# Substitutions in a minibinder against an Azospirillum response regulator

The target was a response regulator from Azospirillum.

Target sequence: MERAVPPSVHIIIAEDEALAVMALQEALERAGYRVTVTHNGLRALDAERHDPADVLLTDLCMPQLGGAELIRQIRARRPGLPVVVMTGSPPPGGKDELQAQDPGQMEILIKPLDPANVVRTITTILTISS

Starting binder sequence: MVEALAEAFEELEAMFEEIVENGNPDKSEEFLDTLYYNAKEARRLIKESRDPEERRPLRRIFYGLYMLYQMYQRYIRRRQ

Predicted structure:
Amino acid sequence: MERAVPPSVHIIIAEDEALAVMALQEALERAGYRVTVTHNGLRALDAERHDPADVLLTDLCMPQLGGAELIRQIRARRPGLPVVVMTGSPPPGGKDELQAQDPGQMEILIKPLDPANVVRTITTILTISS
Amino acid sequence: MVEALAEAFEELEAMFEEIVENGNPDKSEEFLDTLYYNAKEARRLIKESRDPEERRPLRRIFYGLYMLYQMYQRYIRRRQ
């Protein structure tokens, strides 16, 4: 049994609204998570390749690469990666439209977001996915 | 520093009320720039502080700014 302190759980945020990012990052870091902030899907893909995430926290409506395509590409490499989606307009098919038969956990949070609820959701999804 | 941020928050609240009453797009840009600047400052001070009693009011202001931003976003959506 290992006695070393485990590394912090890593969350990658993909969100282009700077204030939302600051609020989410502050709340997640206060809860003890290591956070990488990215402002579009292309940057999130690159960040995840260099420093793998334990959870992806992503908006759907982003310039360049949108959240749906980001999820698809990340999970092609990391099947089962837990994802928390933030959106003001959920897809008509709900999370099924985004899951593409991937076994990973997914939760959809409807904007406006309470950062405390985002933290609780991430903590729960990590517990279920471990 | 907490006092300066609290004053800025009150001014942003007043500015938001003016935008809602007048629908002034020029005021919206100033509102958002000022809100972002003060949110960034509040977060910086939270990260630099070693005193929980100092951090508590800073966090209150920071999350107040975030809530004001969300109210603004909801207002903009309703006008569409």
């Amino acid at each position: 049994m290992e006695r070393a302190v485990p590394p912090s759980v890593h969350i990658i945020i993909a969100e282009d609204e700077a204030l939302a990012v600051m609020a989410l990052q502050e709340a997640l870091e206060r809860a003890g998570y290591r956070v990488t902030v990215t402002h579009n899907g292309l940057r999130a893909l690159d960040a995840e390749r260099h420093d793998p995430a334990d959870v992806l926290l992503t908006d759907l409506c982003m310039p360049q690469l949108g959240g749906a395509e980001l999820i698809r590409q990340i999970r092609a490499r990391r099947p089962g990666l837990p994802v928390v989606v933030m959106t003001g307009s959920p897809p008509p098919g709900g999370k099924d439209e985004l899951q593409a038969q991937d076994p990973g956990q997914m939760e959809i949070l409807i904007k406006p977001l309470d950062p405390a609820n985002v933290v609780r959701t991430i903590t729960t999804i990590l517990t279920i996915s471990s | 520093m907490v006092e300066a941020l609290a004053e800025a928050f009150e001014e942003l609240e007043a500015m938001f009320e003016e935008i809602v009453e007048n629908g002034n797009p020029d005021k919206s840009e100033e509102f958002l720039d000022t809100l972002y600047y003060n949110a960034k400052e509040a977060r910086r001070l939270i990260k630099e502080s070693r005193d929980p009693e100092e951090r508590r009011p800073l966090r209150r202001i920071f999350y107040g700014l975030y809530m004001l931003y969300q109210m603004y976003q909801r207002y903009i959506r309703r006008r569409q």

All structures and binding outcomes here were predicted by computer, and none was measured.

1. The first candidate put glutamine in place of Phe62 and valine in place of Tyr69, on binder helix 3. Phe62 had rested against target Met22, Ala23 and Glu26, while Tyr69 touched target Leu19 and hydrogen-bonded to Glu17. For this variant, predicted affinity fell far below the baseline, here the starting design. It could not be placed reliably, perhaps because two contacting rings were lost together.

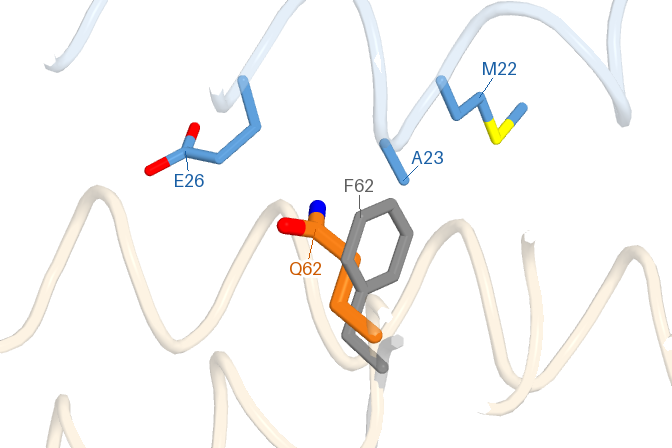
Glutamine (orange) in place of binder Phe62 (gray), with target Met22, Ala23 and Glu26 (blue). These views use one predicted model apiece and draw its polar contacts as dashes; the text follows the consensus of the predictions, so the two can differ.

2. Next came phenylalanine in place of Tyr63, which touched target Pro115 from helix 3. The substitution increased predicted affinity and became the baseline. The ring kept Pro115 and added target Ala23, Glu26 and Ala27, suggesting that it settled better onto this largely nonpolar patch without a hydroxyl.

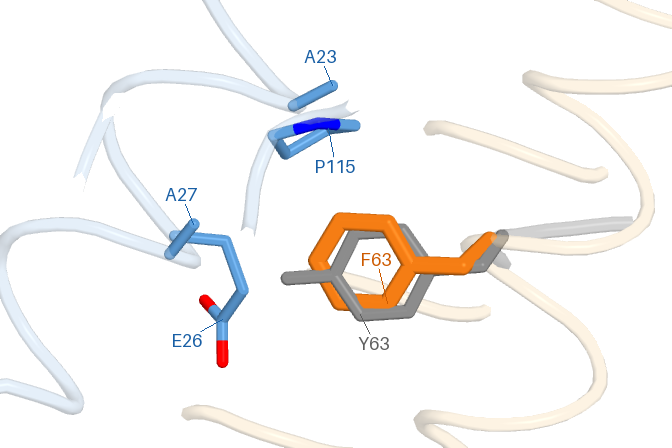
Phenylalanine in place of binder Tyr63, with target Ala23, Glu26, Ala27 and Pro115.

3. Binder helix 2 received phenylalanine in place of Leu35, which touched target Leu19, and valine in place of Ala39, which grazed target Leu19 and Met22. When these went in, predicted affinity fell sharply. No dependable binding mode emerged; the added bulk may have crowded Leu19.

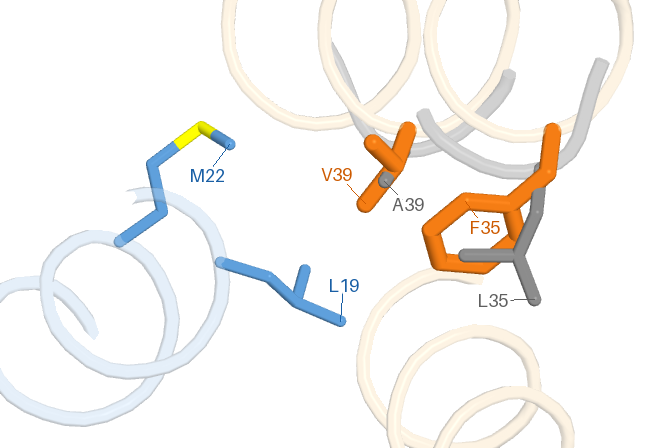
Binder substitutions Phe35 and Val39, with target Leu19 and Met22.

4. This candidate had isoleucine in place of Leu35, histidine in place of Arg43, arginine in place of Lys47 and alanine in place of Tyr66. On helix 2, Leu35 had touched target Leu19, Arg43 had formed salt bridges with target Glu26 and Glu29, and Lys47 with Glu29. Tyr66, on helix 3, had covered target Leu19, Ala20, Ala23 and Pro115. For this variant, predicted affinity rose, and all four substitutions were kept. Arg47 now bridged both glutamates and His43 hydrogen-bonded to Glu26. That arrangement may have outweighed the losses: Ala66 touched only Leu19, Ile35 had no lasting contact, and binder Tyr69 lost its hydrogen bond.

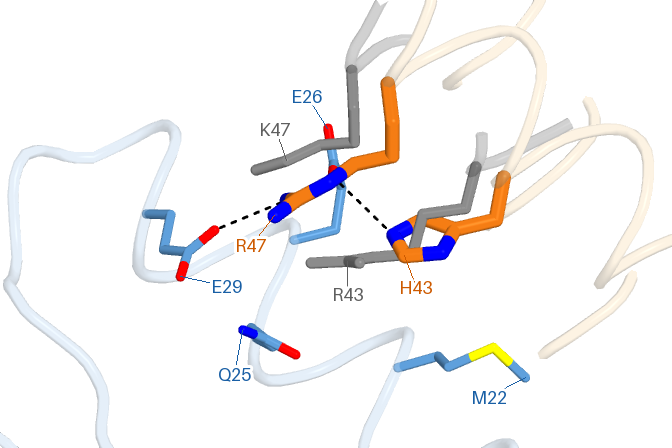
Binder substitutions His43 and Arg47, with target Met22, Gln25, Glu26 and Glu29.

5. Leucine went in place of Tyr36, a helix 2 residue touching target Ala18, Leu19 and Met22. With it came arginine in place of His43 and tyrosine in place of Phe63, both beside target Glu26. Together they decreased predicted affinity. Leu36 reached only Leu19, and Arg43 left Glu26 to hydrogen-bond with target Gln25. Tyr63 bonded to the backbone of target Ala27 but lost Ala23. The new hydrogen bonds apparently did not repay the lost packing.

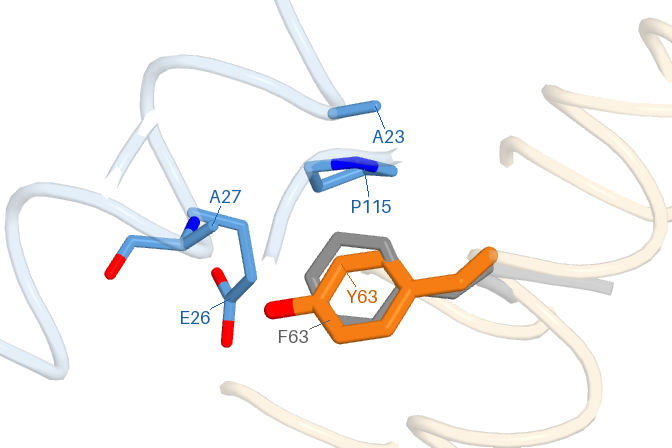
Tyrosine in place of binder Phe63, with target Ala23, Glu26, Ala27 and Pro115.

6. The binder took serine in place of Ala39, leucine in place of Phe62, and glutamate in place of both Arg59 and Arg74 on helix 3. Ala39 and Phe62 had shared target Leu19, Arg59 had paired with target Glu26, and Arg74 had brushed the target's loops. When these went in, predicted affinity dropped steeply, leaving no trustworthy complex. Repulsion between binder Glu59 and target Glu26 was one plausible cause.

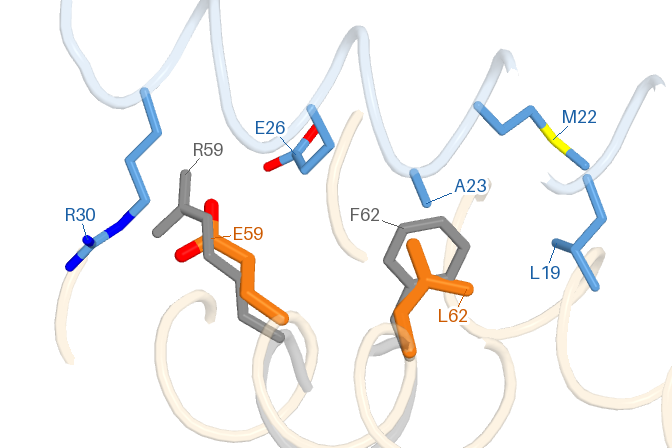
Binder substitutions Leu62 and Glu59, overlaid on the earlier design's pose, with target Leu19, Met22, Ala23, Glu26 and Arg30.

7. This candidate combined asparagine in place of Arg47, histidine in place of Phe63, and methionine in place of both Phe62 and Ala66. Arg47 had bridged target Glu26 and Glu29, both rings had touched target Ala23, and Ala66 had met target Leu19. For this variant, predicted affinity fell far below the baseline. Its placement was uncertain, but losing a positive charge and making position 63 polar could both have hurt.

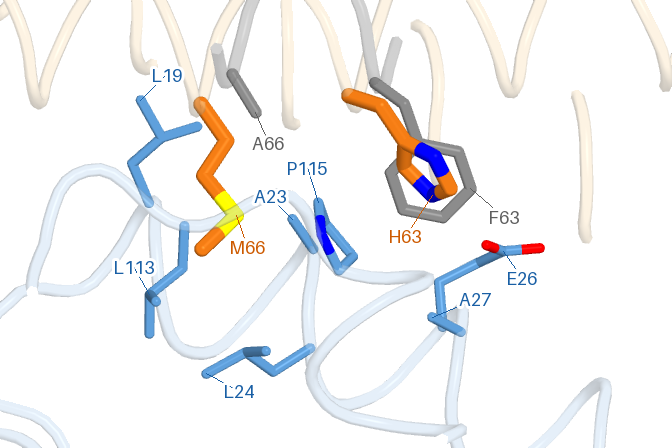
Binder substitutions Met66 and His63, with target Leu19, Ala23, Leu24, Glu26, Ala27, Leu113 and Pro115.

8. Next were arginine in place of Lys40, leucine in place of Phe62 and phenylalanine in place of Met67. Lys40, on helix 2, had lacked a stable partner. On helix 3, Phe62 had touched target Leu19, Met22, Ala23 and Glu26, and Met67 had skimmed the target's Pro112 to Asp114 loop. The substitutions increased predicted affinity and were carried forward. Phe67 lay against target Pro112 and Leu113, Arg40 reached Met22, and Leu62 kept all but Leu19. Binder Tyr36 gained a hydrogen bond to target Glu17, while binder His43 lost its bond to Glu26. Better coverage of the loop probably helped, though it was not tested alone.

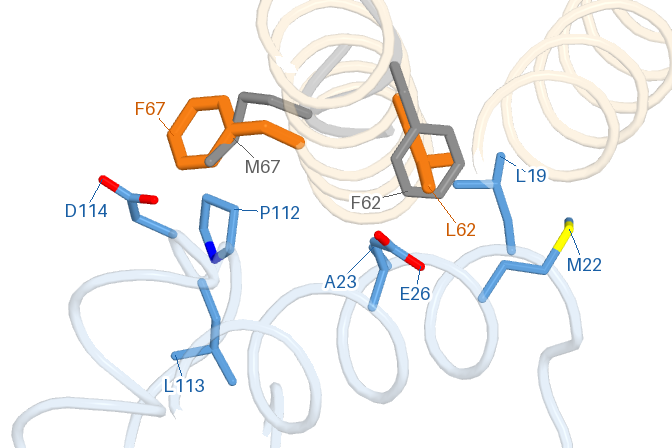
Binder substitutions Leu62 and Phe67, with target Leu19, Met22, Ala23, Glu26 and Pro112 to Asp114.

9. Tyrosine went in place of both Ile46 and Gln70, isoleucine in place of Phe63, and asparagine in place of Tyr69. Ile46, on helix 2, had shared target Glu26 with Phe63. Tyr69 had touched target Glu17 and Leu19, and Gln70 had hydrogen-bonded to the backbone of target Leu113. With these in the binder, predicted affinity fell heavily. The binder found no convincing position, possibly because two rings and that backbone bond were disturbed at once.

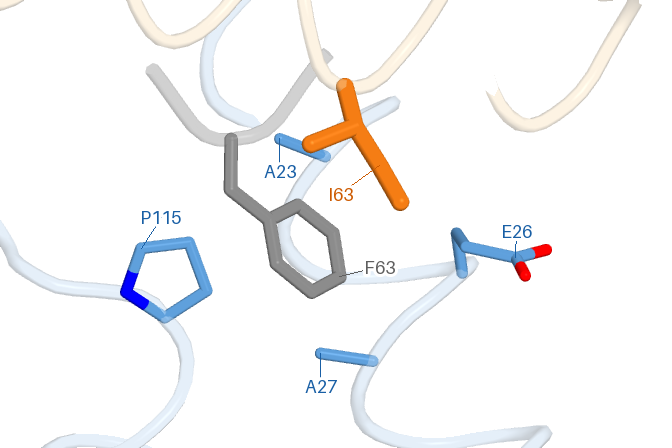
Isoleucine in place of binder Phe63, with target Ala23, Glu26, Ala27 and Pro115.

10. Helix 3 received tyrosine in place of Phe63, which covered target Ala23, Glu26, Ala27 and Pro115, and tryptophan in place of Leu65, which grazed target Leu19. For this variant, predicted affinity fell far below the baseline. Both positions kept their partners, so the contacts did not explain the loss.

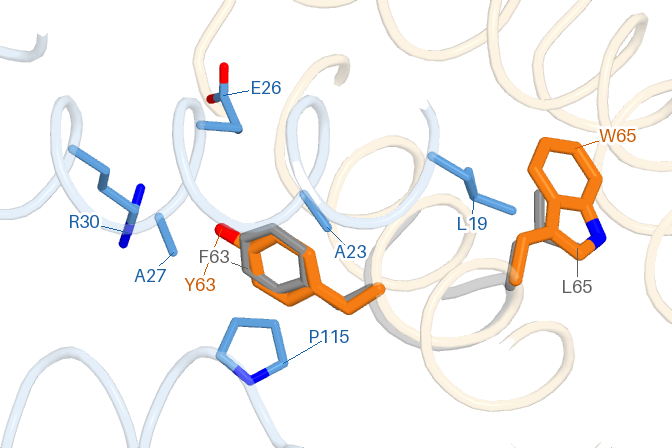
Binder substitutions Tyr63 and Trp65, with target Leu19, Ala23, Glu26, Ala27, Arg30 and Pro115.

11. This candidate had tryptophan in place of His43, valine in place of Leu62 and lysine in place of Tyr69. His43 and Leu62 had both touched target Met22, and Tyr69 had lain against target Glu17 and Leu19. The substitutions greatly decreased predicted affinity. With no reliable structure, a poorer fit around Met22 and loss of the ring over Leu19 remained guesses.

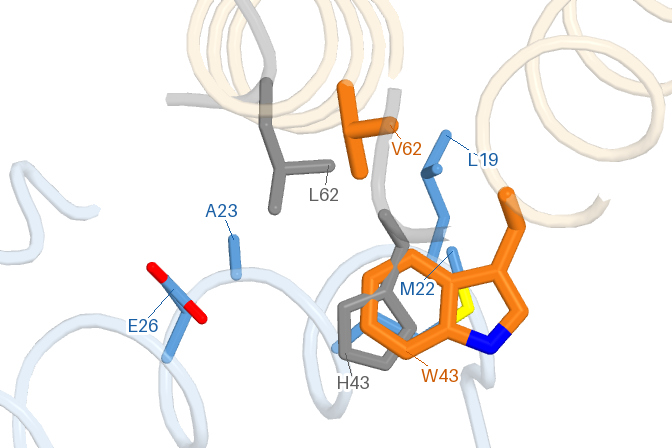
Binder substitutions Val62 and Trp43, with target Leu19, Met22, Ala23 and Glu26.

12. Among the binder residues touching target Glu26, arginine went in place of Ile46, lysine in place of Arg59 and leucine in place of Phe63. Isoleucine also went in place of Ala66, which brushed target Leu19 and Ala23. When these were introduced, predicted affinity fell sharply. The complex was poorly defined, suggesting that extra positive charge near Glu26 could not make up for altered shape.

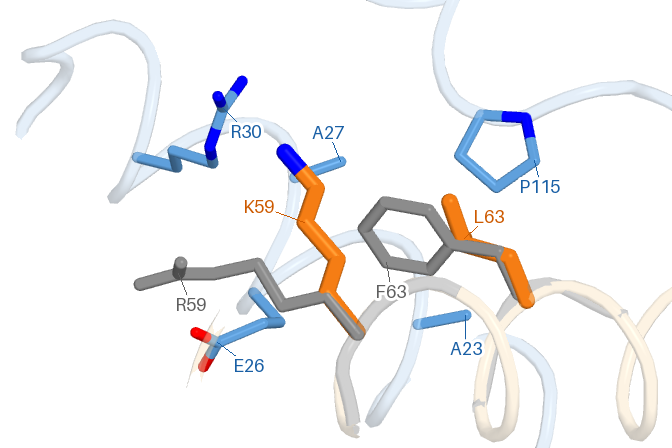
Binder substitutions Leu63 and Lys59, overlaid on the earlier design's pose, with target Ala23, Glu26, Ala27, Arg30 and Pro115.

13. Glutamate went in place of Arg47, the partner of target Glu26 and Glu29, with isoleucine in place of Leu65 and serine in place of Ala66, both lightly touching target Leu19. For this variant, predicted affinity fell far below the baseline. Ile65 settled against Leu19, but both salt bridges from position 47 vanished, and binder Ile35, Arg40 and Gln70 lost packing contacts. Reversing the charge beside two acidic residues was the likeliest cause.

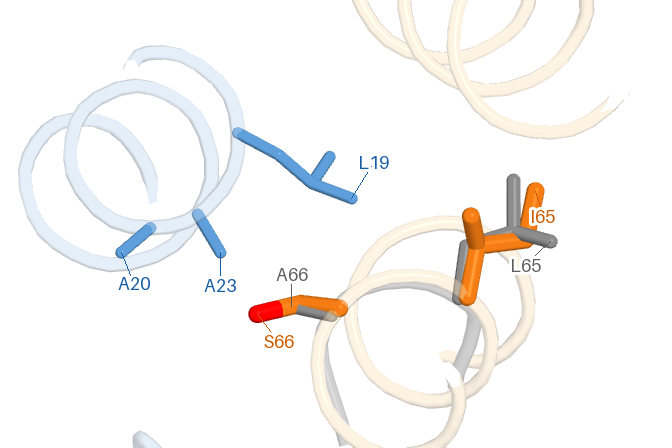
Binder substitutions Ser66 and Ile65, with target Leu19, Ala20 and Ala23.

14. Next came proline in place of Ile35, which touched target Leu19, and tryptophan in place of Phe67, which touched target Pro112 and Leu113. The pair decreased predicted affinity. Trp67 extended to target Asp114, but Pro35 scarcely reached Leu19, and binder Tyr36 traded its hydrogen bond with target Glu17 for contact with Ala18 and Met22. Proline, lacking a backbone amide hydrogen, may have distorted helix 2.

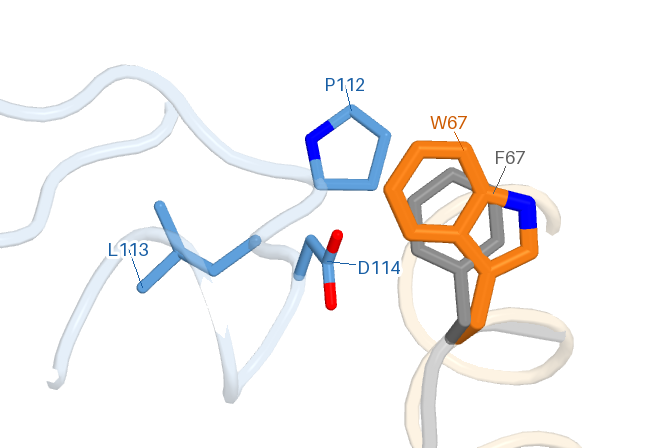
Tryptophan in place of binder Phe67, with target Pro112, Leu113 and Asp114.

15. The binder took leucine in place of Ala66, which only brushed target Leu19 and Ala23. When it went in, predicted affinity held about level, and the baseline kept alanine. Leu66 met target Leu19, Ala20, Ala23 and Pro115, but binder Ile35, Phe63 and Phe67 gave up some packing. The gains and losses seemed to cancel.

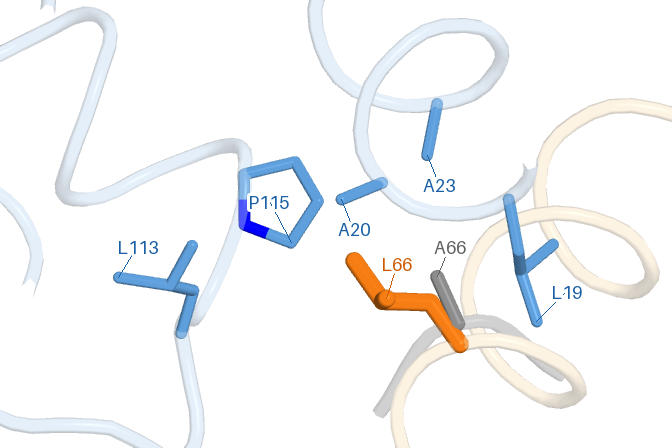
Leucine in place of binder Ala66, with target Leu19, Ala20, Ala23, Leu113 and Pro115.

16. This candidate had glycine in place of Ala39, which touched target Leu19, and phenylalanine in place of Tyr69, which touched target Glu17 and Leu19. For this variant, predicted affinity rose, making it the baseline. Phe69 kept both partners, while Gly39 only grazed target Leu19 and Met22. Binder His43 regained target Glu26 and binder Arg77 reached target Gly88, though binder Arg59 lost packing against Glu26. Trimming a methyl and a hydroxyl that no longer bonded to Glu17 may have let the helices seat better.

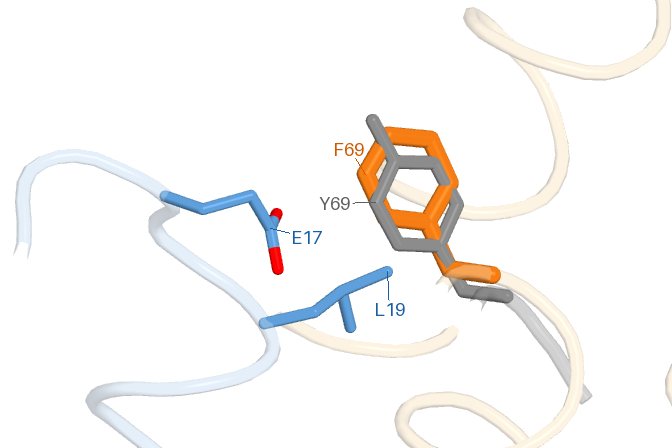
Phenylalanine in place of binder Tyr69, with target Glu17 and Leu19.

17. Tyrosine went in place of both Ile35 and Phe63, and aspartate in place of Ile46. Ile35 had touched target Leu19, and the other two had touched target Glu26. The substitutions greatly decreased predicted affinity, and no credible docking emerged. Asp46 may have repelled Glu26, and tyrosine at 63 had already compared poorly with phenylalanine.

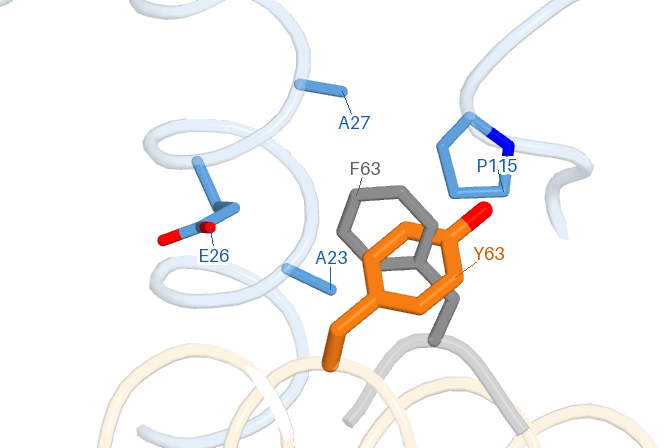
Tyrosine in place of binder Phe63, with target Ala23, Glu26, Ala27 and Pro115.

18. Alanine went in place of Asp33, a helix 2 residue without a regular target partner, and methionine in place of Leu65, which grazed target Leu19. With these in the binder, predicted affinity roughly held, and neither was kept. Both positions stayed peripheral, probably explaining the indifference.

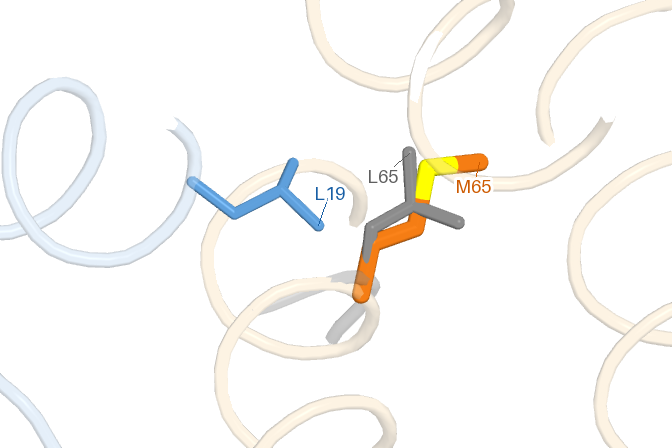
Methionine in place of binder Leu65, with target Leu19.

19. This candidate combined alanine in place of Asp33, tyrosine in place of Phe67, and lysine in place of both Arg55 and Arg77 on helix 3. Asp33 and Arg55 had made no lasting contact; Phe67 had touched target Pro112 and Leu113, and Arg77 target Gly88. For this variant, predicted affinity stayed about level, and the baseline stood. Tyr67 kept the same loop contacts and Lys77 hydrogen-bonded to target Ser89, so these conservative exchanges appeared to be tolerated.

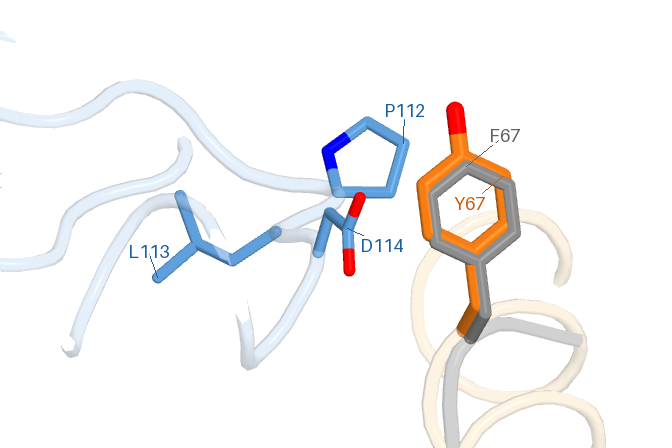
Tyrosine in place of binder Phe67, with target Pro112, Leu113 and Asp114.

The best design was candidate 16, which included the substitutions from candidates 2, 4 and 8 and was predicted, with a well-defined interface, to bind far better than the start.

Final binder sequence: MVEALAEAFEELEAMFEEIVENGNPDKSEEFLDTIYYNGREAHRLIRESRDPEERRPLRRILFGLAFLFQMYQRYIRRRQ

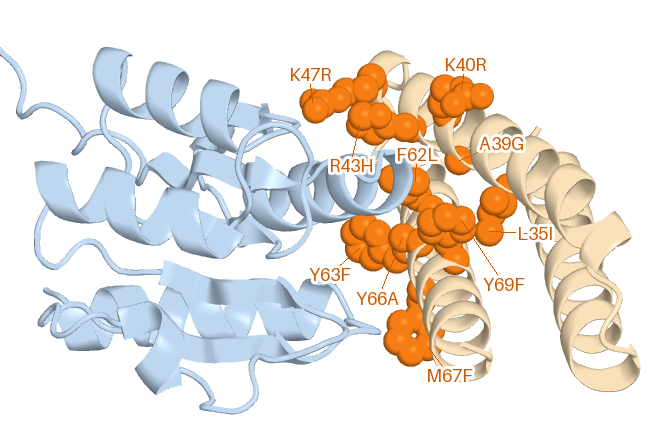
The final complex, with the target pale blue, the binder pale orange and side chains that differ from the start as orange spheres.

The predictions favored nonpolar packing along the target helix from Leu19 to Ala27, bordered by positive charge. Phenylalanine at binder position 63 was the only improvement isolated by a single substitution. Binder Leu62 and Arg40 covered target Met22, while binder Ile35, Tyr36 and Phe69 surrounded target Leu19, with Tyr36 also bonding to target Glu17. Binder position 39 did best when small, whereas 66 accepted alanine or leucine. Binder Arg47 paired with target Glu26 and Glu29, and binder Arg59 with Glu26, supported by the binder's His43 and Ile46. At the target's Pro112 and Leu113 loop, the favored binder offered phenylalanine or tyrosine at 67 and a hydrogen bond from Gln70 to the backbone.

The predictions disfavored binders with acidic residues at 46, 47 or 59, a polar ring at 63, an aromatic residue or proline at 35, tryptophan at 65, or no ring at 36 or 69. Apart from tyrosine at 63, all of these appeared only alongside other substitutions, so their individual costs remained inferences.